Engineer: The target is a 2Fe-2S ferredoxin-type domain-containing protein from unclassified Bdellovibrionales: MPDKLHKIKILPLNKEIWIDEITDVREALLKEGIKLKSICGGYSQCGMCKVKIIEGKEFISEIKFLEKGLLGNVFHITKERLSCQLYIKGDITIEIPNN

The starting antibody Fv, numbered sequentially along each chain, is: VH: QVQLTESGPGLVAPSQSLSITCTVSGFDLELSDVHWVRQPPGKGLEWLVVIEVANKPGYNSALKSRLSISKDNSKSQVFLKMNSLQTDDTAMYYCAREGEDMYWGQGTTLTVSS VL: DIELTQSPATLSVTPGDSVSLSCRASQSVNYGLHWYQQKSHESPRLLIKYASTLLSGIPSRFSGSGSGTDFTLSINSVETEDFGMYFCQQSFTRPYTFGGGTKLEIK

Folding the sequences together gives this model.
């Protein structure tokens, strides 16, 4: 079992959830009833599970080829990640796009 | 700077098992995926397995029954095991770190021969 | 698994010739196709990522094109340092897969 939980502060909702290091952020959000758009079910094939990293970028998993292909090189500017590919080892703050 | 170094036994007899270690530096193994890829002499590249950030393995389905992968984040090491070796498992074995680019180790040669 | 088929298996050319190498995927990989060069006794070297993006330090005589299932690596005016193996690799769907390679050799 994982020994450490980390806090995700979720904007604009101002909700806080707790996640271990082996659960991806999309799954953690879904378990807490927070809805994200997804066609591919978390396989990074559609690019719809985007979140923006507001704080804690030093604690997030490295971007992958598949993820970068869907986000494009602009992800360095937008600070966007695909939550289905995102793991954390420390507290972060994210923003979920409004709709 | 990202570095990966493979170390293994070099020569193994048929039917025995392989253990290869990938020692890494210059990146956080807790936050990166590491892959194993092999290349038989004079042939192409074959992807074997990945160990993901969450210690989740992903295997080449044709080889899954013979492969296992693990890592020790505190030692910055990734471990590949392969059982029931045959002569056609003779190859160069590489570990590689996936990020914005793919960083490869120098490789280690495995020869399976009696 | 997505199968990548490279053709031709071997290209024999004289330095100064221009060549094109083909990679065909068994199903769409969108732009998630990459090209590696591998010289004798060396690790693979990434030349082109995402079908057409040339990596820093790679000579401009290399270029890539294509999307979906059909991809091409072009070398304009082959130099002696370019001889070796060329592999395509897809990163659209795991497991990642490689093509069988094209050997570029001196005629």
């Amino acid at each position: 079992m994982p020994d450490k939980l980390h806090k995700i502060k979720i904007l604009p909702l101002n909700k806080e959830i707790w996640i271990d290091e082996i659960t991806d952020v999309r799954e953690a959000l879904l378990k807490e009833g927070i809805k994200l758009k997804s066609i591919c079910g978390g396989y990074s094939q559609c690019g719809m599970c985007k979140v923006k990293i507001i704080e804690g970028k030093e604690f997030i998993s490295e971007i992958k080829f598949l993820e970068k292909g869907l986000l494009g090189n602009v992800f360095h500017i937008t600070k966007e990640r695909l939550s289905c590919q995102l793991y954390i080892k420390g507290d972060i703050t994210i923003e979920i796009p409004n709709n | 700077q990202v570095q990966l170094t493979e170390s293994g036994p070099g020569l193994v007899a048929p039917s025995q098992s392989l253990s290869i270690t990938c020692t890494v530096s210059g990146f956080d193994l807790e936050l990166s995926d590491v892959h194993w890829v092999r290349q038989p002499p004079g042939k192409g590249l074959e992807w074997l397995v990945v160990i993901e950030v969450a210690n989740k393995p992903g295997y080449n389905s044709a080889l899954k029954s013979r492969l296992s992968i693990s890592k020790d984040n505190s030692k910055s090491q990734v471990f590949l095991k392969m059982n029931s070796l045959q002569t056609d498992d003779t190859a160069m074995y590489y570990c590689a770190r996936e990020g914005e680019d793919m960083y490869w180790g120098q490789g280690t040669t495995l020869t399976v021969s009696s | 698994d997505i199968e990548l088929t490279q053709s031709p298996a071997t290209l024999s050319v004289t330095p100064g010739d221009s060549v094109s190498l083909s990679c065909r995927a068994s199903q769409s990989v969108n732009y998630g196709l990459h090209w590696y060069q591998q010289k004798s006794h060396e690790s693979p070297r990434l030349l082109i990522k995402y079908a057409s993006t040339l990596l820093s330090g790679i000579p401009s005589r290399f270029s890539g094109s294509g999307s979906g299932t059909d991809f091409t690596l072009s070398i304009n005016s082959v130099e002696t340092e370019d001889f070796g193996m060329y592999f395509c690799q897809q990163s659209f769907t795991r497991p990642y897969t490689f093509g069988g390679g094209t050997k570029l050799e001196i005629k």

Analyst: All structures and outcomes here come from computed predictions, not measurements.

Engineer: The first variant has arginine in place of heavy-chain Ser32, which grazes target Glu62. Does it lose affinity?

Analyst: Yes, predicted affinity falls sharply, and no reliable binding pose emerges. The long side chain may not fit where serine sits. The starting design remains the current lead.

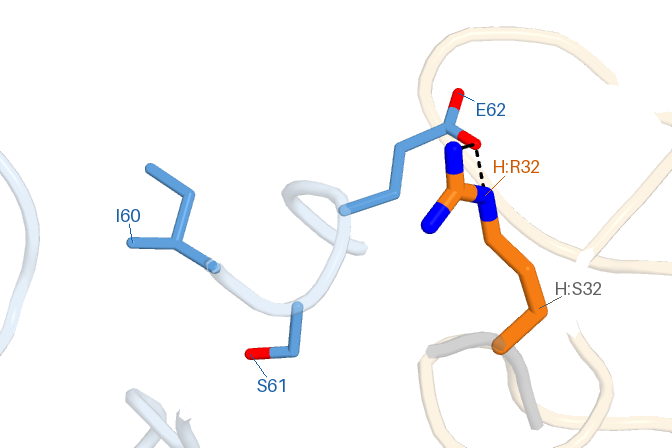
Arginine (orange) in place of heavy-chain Ser32 (gray), with target Ile60, Ser61 and Glu62 (blue). Each close-up shows one of several predicted models, with close polar atoms joined by dashes; the discussion ignores those that don't recur across predictions.

Engineer: Light-chain Thr53 has no stable contact with the target. Any binding penalty from glutamate in its place?

Analyst: None; it's a predicted bonus. Glutamate forms a salt bridge with target Lys68, probably because it has the reach and negative charge that threonine lacks. This becomes the current lead.

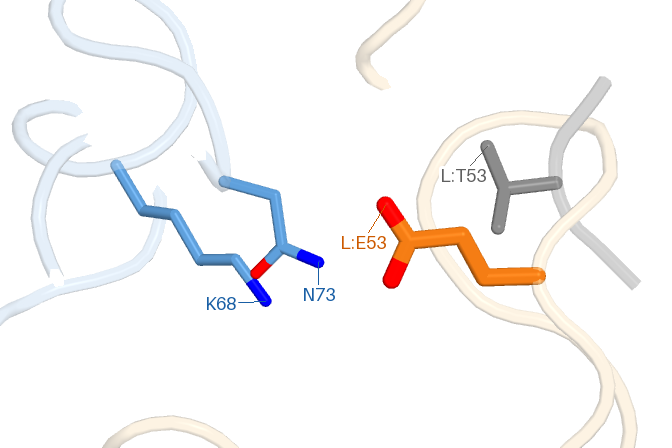
Glutamate in place of light-chain Thr53, with target Lys68 and Asn73.

Engineer: Next come serine in place of heavy-chain Gly99, which skims target residues Glu62 through Phe65, and phenylalanine in place of light-chain Gly32, which makes no lasting contact. Would they hurt the binder's grip?

Analyst: No, they are expected to improve it, and both carry forward. The serine rests against target Glu62, while the phenylalanine covers target Leu66, Gly69 and Leu70. Light-chain Tyr31 gains a hydrogen bond to the target's Gly69 backbone, and light-chain Glu53 gains one to target Asn73. Burying a hydrophobic helix surface plausibly helps, though neither replacement is tested alone.

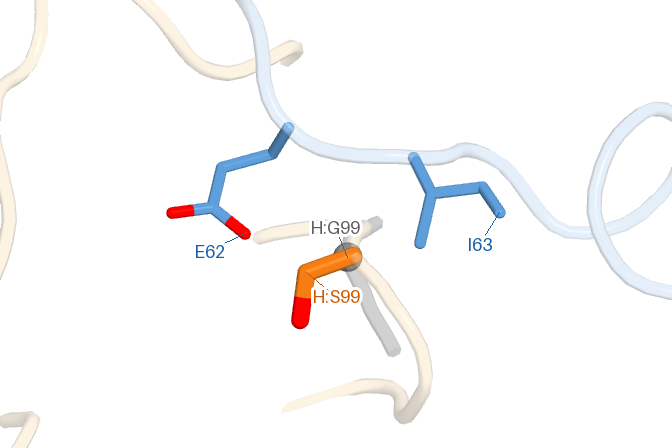
Serine in place of heavy-chain Gly99, with target Glu62 and Ile63.

Engineer: Heavy-chain Val53 lies against target Ser61 and Tyr87. With asparagine in its place, does the variant retain, exceed or fall short of the current lead's binding?

Analyst: It retains about the same predicted binding. Asparagine keeps the Tyr87 contact but not Ser61, and heavy-chain Arg97 loses its packing against target Glu62. The position seems to tolerate a polar side chain of similar size. Valine stays.

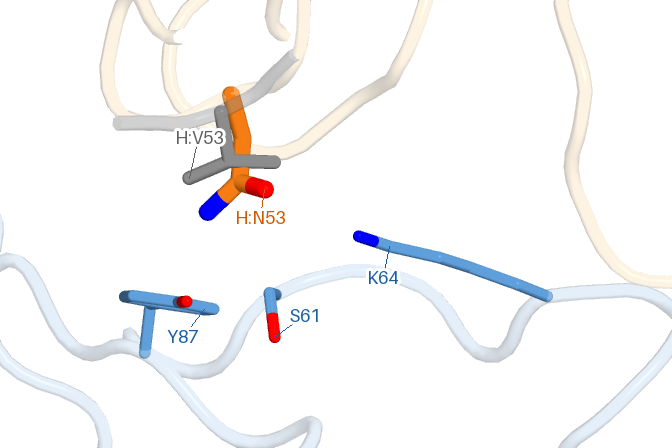
Asparagine in place of heavy-chain Val53, with target Ser61, Lys64 and Tyr87.

Engineer: Take aspartate in place of heavy-chain Glu100 with tyrosine in place of light-chain Arg94. The glutamate touches target Ile63, Lys68 and Phe75 and hydrogen-bonds to His76; the arginine has no consistent contact. Is binding impaired?

Analyst: Yes, predicted binding is impaired, so the pair is dropped. Aspartate still touches Ile63 and Lys68 and adds a backbone hydrogen bond with Ile63, but loses Phe75 and His76. The tyrosine finds no target partner, although heavy-chain Glu52 gains a salt bridge with target Lys64. Aspartate may be too short, but this variant alone cannot assign blame.

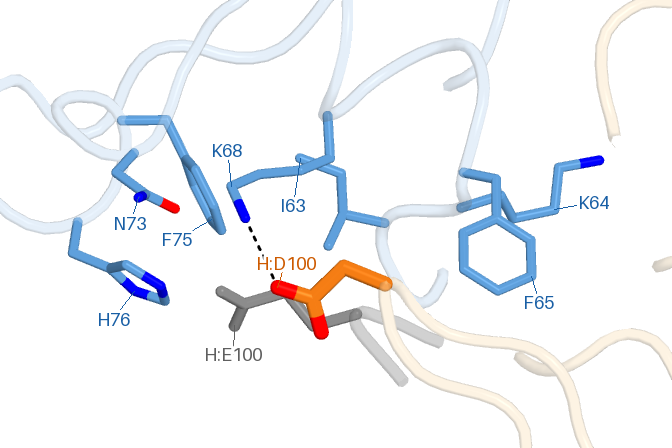
Aspartate in place of heavy-chain Glu100, with target residues including Ile63, Lys68, Phe75 and His76.

Engineer: What about only tyrosine in place of light-chain Arg94, which has no regular target partner? Does that variant lose affinity?

Analyst: No, it gains predicted affinity and becomes the current lead. Tyrosine makes no stable target contact, but the bridge between heavy-chain Glu52 and target Lys64 appears again. The arginine sits near that lysine in the starting design, so removing its positive charge may favor the pairing. This also points to aspartate as the previous variant's liability.

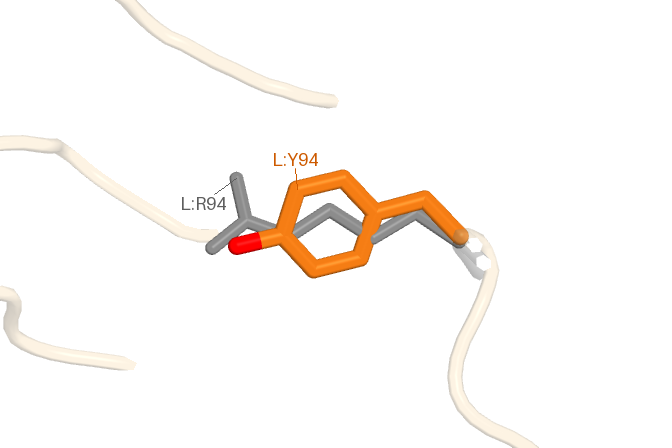
Tyrosine in place of light-chain Arg94, with no target residue near enough to show.

Engineer: Now lysine in place of heavy-chain Glu30 and threonine in place of heavy-chain Ser32. The glutamate forms a salt bridge with target Lys89 but sits near the like-charged target Glu21; the serine brushes target Glu62. Any binding penalty?

Analyst: Yes, a predicted penalty, and neither is kept. Lysine bridges to Glu21 instead of Lys89, and threonine touches and hydrogen-bonds to Glu62. However, heavy-chain Val53 loses target Ser61, heavy-chain Glu100 loses a salt bridge with target Lys68, and light-chain Tyr31 loses its hydrogen bond to target Gly69. These scattered losses may outweigh the local gains, with either replacement potentially responsible.

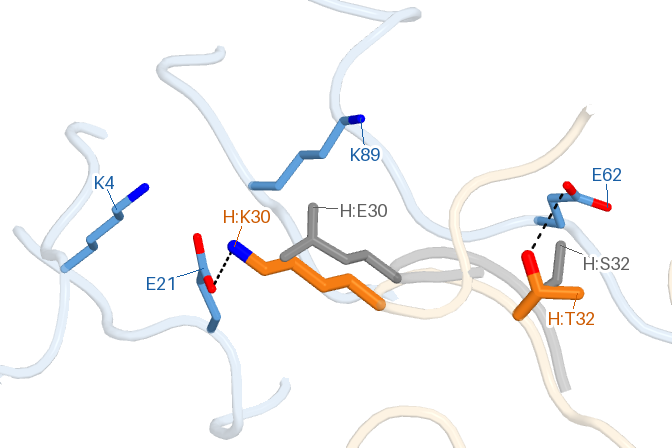
Lysine and threonine in place of heavy-chain Glu30 and Ser32, with target Lys4, Glu21, Glu62 and Lys89.

Engineer: Consider serine in place of heavy-chain Asp33, which forms a salt bridge with target Lys64, plus leucine in place of light-chain Phe92, which has no settled contact. Would that hurt the grip?

Analyst: No, the modelled grip improves, and both join the current lead. The serine only grazes Lys64, and the leucine just reaches target Leu66. New hydrogen bonds link heavy-chain Ser32 to target Glu62 and light-chain Tyr50 to the target's Gly69 backbone. With heavy-chain Glu52 already pairing with Lys64, a second acid may be dispensable, but the two replacements' effects cannot be separated.

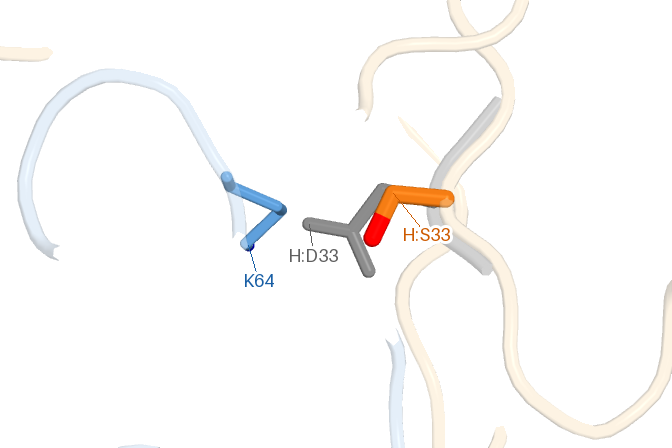
Serine in place of heavy-chain Asp33, with target Lys64.

Engineer: Heavy-chain Ser32 now hydrogen-bonds to target Glu62. With proline in its place, does binding match, exceed or fall short of the current lead's?

Analyst: It is predicted to fall far short, with no dependable pose. Proline has neither a hydroxyl nor a backbone amide hydrogen, and its ring may distort the loop. Serine stays.

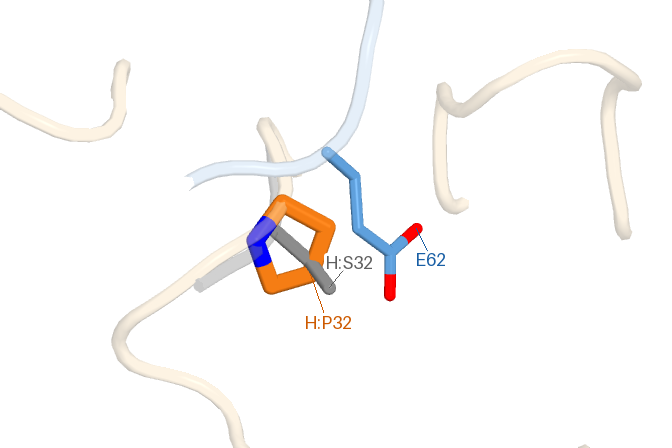
Proline in place of heavy-chain Ser32, with target Glu62.

Engineer: Heavy-chain Glu98 lies against target Lys64 and Phe65 and hydrogen-bonds to the Phe65 backbone. Is binding impaired by glycine in its place?

Analyst: Yes, predicted binding is severely impaired. The binder shifts, leaving glycine faintly touching target Met1 and Asp3. Heavy-chain Ala54 loses target Ile22, and heavy-chain Glu100 loses target Ile63 and His76. This suggests that Glu98, which is kept, anchors the pose.

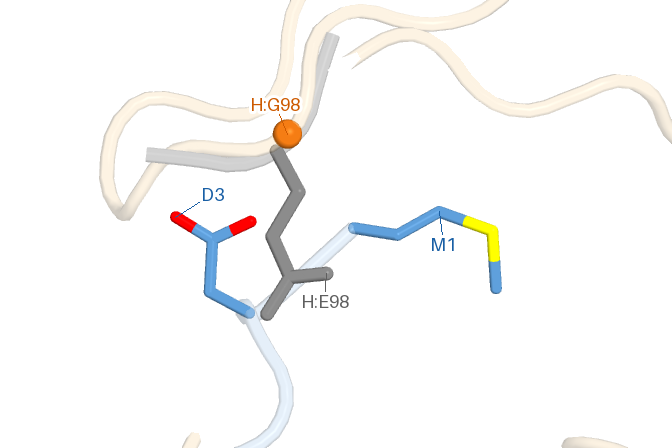
Glycine in place of heavy-chain Glu98, with the current lead overlaid on the variant's pose beside target Met1 and Asp3.

Engineer: And aspartate in place of heavy-chain Glu98, starting from those same contacts with target Lys64 and Phe65? Does that lose affinity?

Analyst: Yes, computed affinity drops, though less than with glycine. Aspartate keeps the Lys64 contact and the backbone hydrogen bond, but both it and light-chain Ser91 lack the earlier packing against Phe65. New hydrogen bonds from heavy-chain Ser99 to target Glu62 and Phe65 do not compensate. Length appears to matter even when charge is preserved, and glutamate stays.

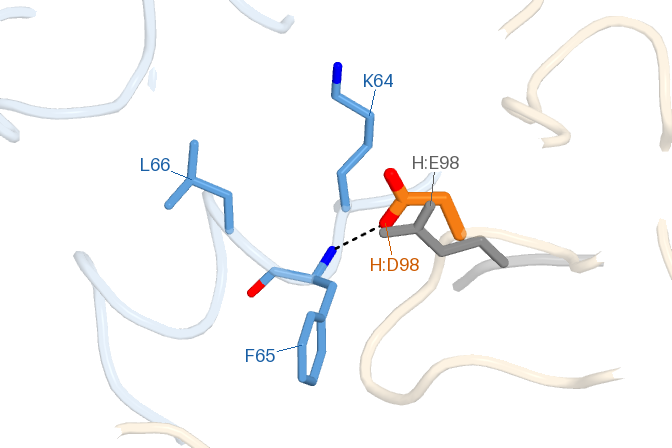
Aspartate in place of heavy-chain Glu98, with target Lys64, Phe65 and Leu66.

Engineer: Light-chain Ser91 sits against target Phe65. Any penalty from alanine in its place?

Analyst: None is predicted, and no bonus either. Alanine also meets Phe65, so the hydroxyl seems unnecessary. The current lead is unchanged.

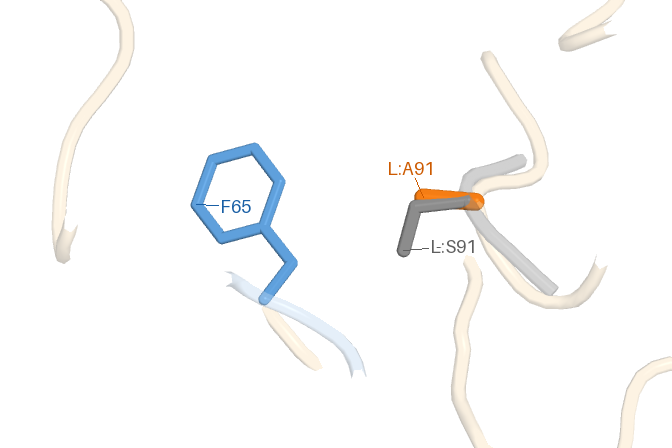
Alanine in place of light-chain Ser91, with target Phe65.

Engineer: Light-chain Tyr31 rests on target Gly69 and hydrogen-bonds to its backbone. Would threonine in its place hurt the grip?

Analyst: No, binding is expected to hold roughly steady. Yet threonine makes no lasting contact, and light-chain Tyr50 also loses its hydrogen bond to Gly69. The contacts don't explain this tolerance. Tyrosine stays.

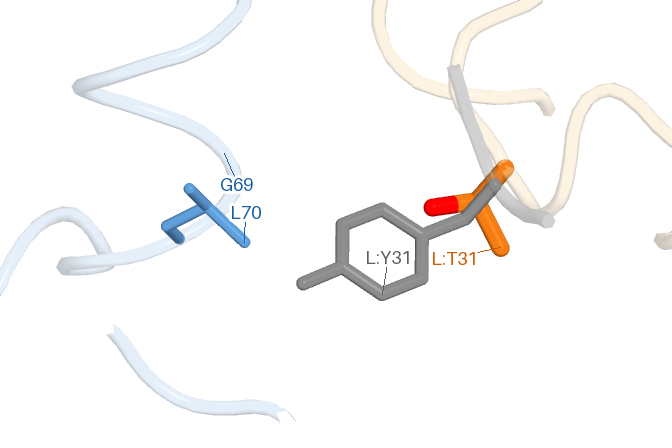
Threonine in place of light-chain Tyr31, with target Gly69 and Leu70.

Engineer: Take lysine in place of heavy-chain Ser32 and threonine in place of heavy-chain Glu98. The originals hydrogen-bond to target Glu62 and the target's Phe65 backbone, respectively. Does this retain, exceed or fall short of the current lead's binding?

Analyst: It falls far short in the prediction, yields no trustworthy pose and is set aside. Both positions are sensitive to other single replacements, so either or both could be responsible.

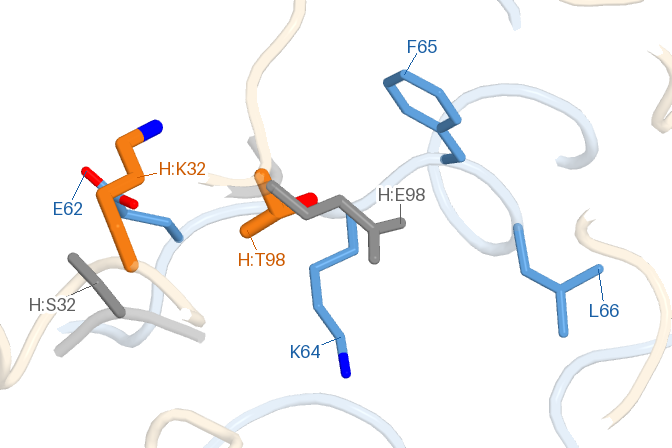
Lysine and threonine in place of heavy-chain Ser32 and Glu98, overlaid on the current lead's pose with target Glu62, Lys64, Phe65 and Leu66.

Engineer: Suppose aspartate returns in place of heavy-chain Ser33, which brushes target Lys64, alongside serine in place of heavy-chain Asp101, which brushes target Phe65. Is binding impaired?

Analyst: Yes, modelled binding is impaired. Aspartate restores the Lys64 salt bridge, the new serine still only skims Phe65, and heavy-chain Ser99 gains contact with target Glu62. These contacts don't account for the decline, and neither replacement is isolated or kept.

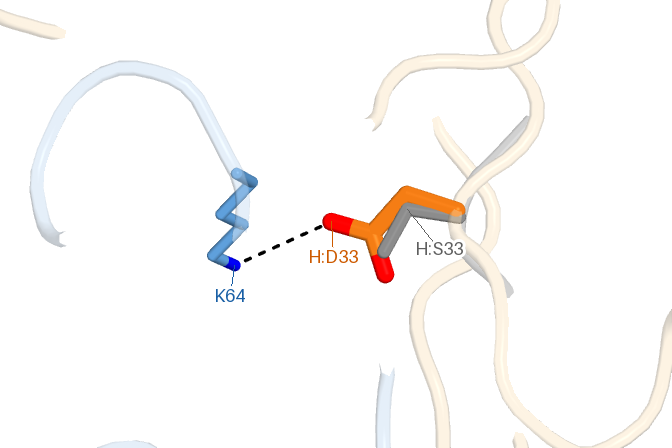
Aspartate in place of heavy-chain Ser33, with target Lys64.

Engineer: Which design is best overall?

Analyst: The current lead, whose interface is confidently modelled and whose predicted binding is far better than the start's. Its heavy chain has serines in place of Asp33 and Gly99. Its light chain has phenylalanine in place of Gly32, glutamate in place of Thr53, leucine in place of Phe92 and tyrosine in place of Arg94.

Its sequence is: VH: QVQLTESGPGLVAPSQSLSITCTVSGFDLELSSVHWVRQPPGKGLEWLVVIEVANKPGYNSALKSRLSISKDNSKSQVFLKMNSLQTDDTAMYYCARESEDMYWGQGTTLTVSS VL: DIELTQSPATLSVTPGDSVSLSCRASQSVNYFLHWYQQKSHESPRLLIKYASELLSGIPSRFSGSGSGTDFTLSINSVETEDFGMYFCQQSLTYPYTFGGGTKLEIK

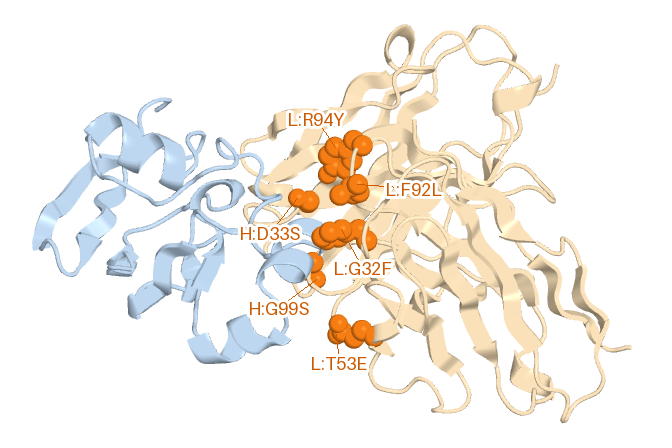
The final complex, with the target pale blue, the binder pale orange and side chains that differ from the start as orange spheres.

Engineer: What does this target want from a binder?

Analyst: The predictions favor close packing around target Phe65, supplied by heavy-chain Glu98 and Met102 and light-chain His34, Tyr50 and either serine or alanine at 91. Light-chain Phe32, introduced alongside heavy-chain Ser99, extends that cover to target Leu66 and Leu70. Heavy-chain Leu31 lies across target Phe59 through Ser61, and heavy-chain Val53 and Ala54 meet target Tyr87.

They also favor complementary charges: heavy-chain Glu52 for target Lys64, light-chain Glu53 for target Lys68 and heavy-chain Arg97 for target Glu62, with neutral tyrosine preferred to arginine at light-chain 94.

They disfavor shortening heavy-chain Glu98 or Glu100, and placing a long basic residue or proline where the small heavy-chain Ser32 meets target Glu62. An added salt bridge does not guarantee better predicted binding, so each one needs weighing against the rest of the interface.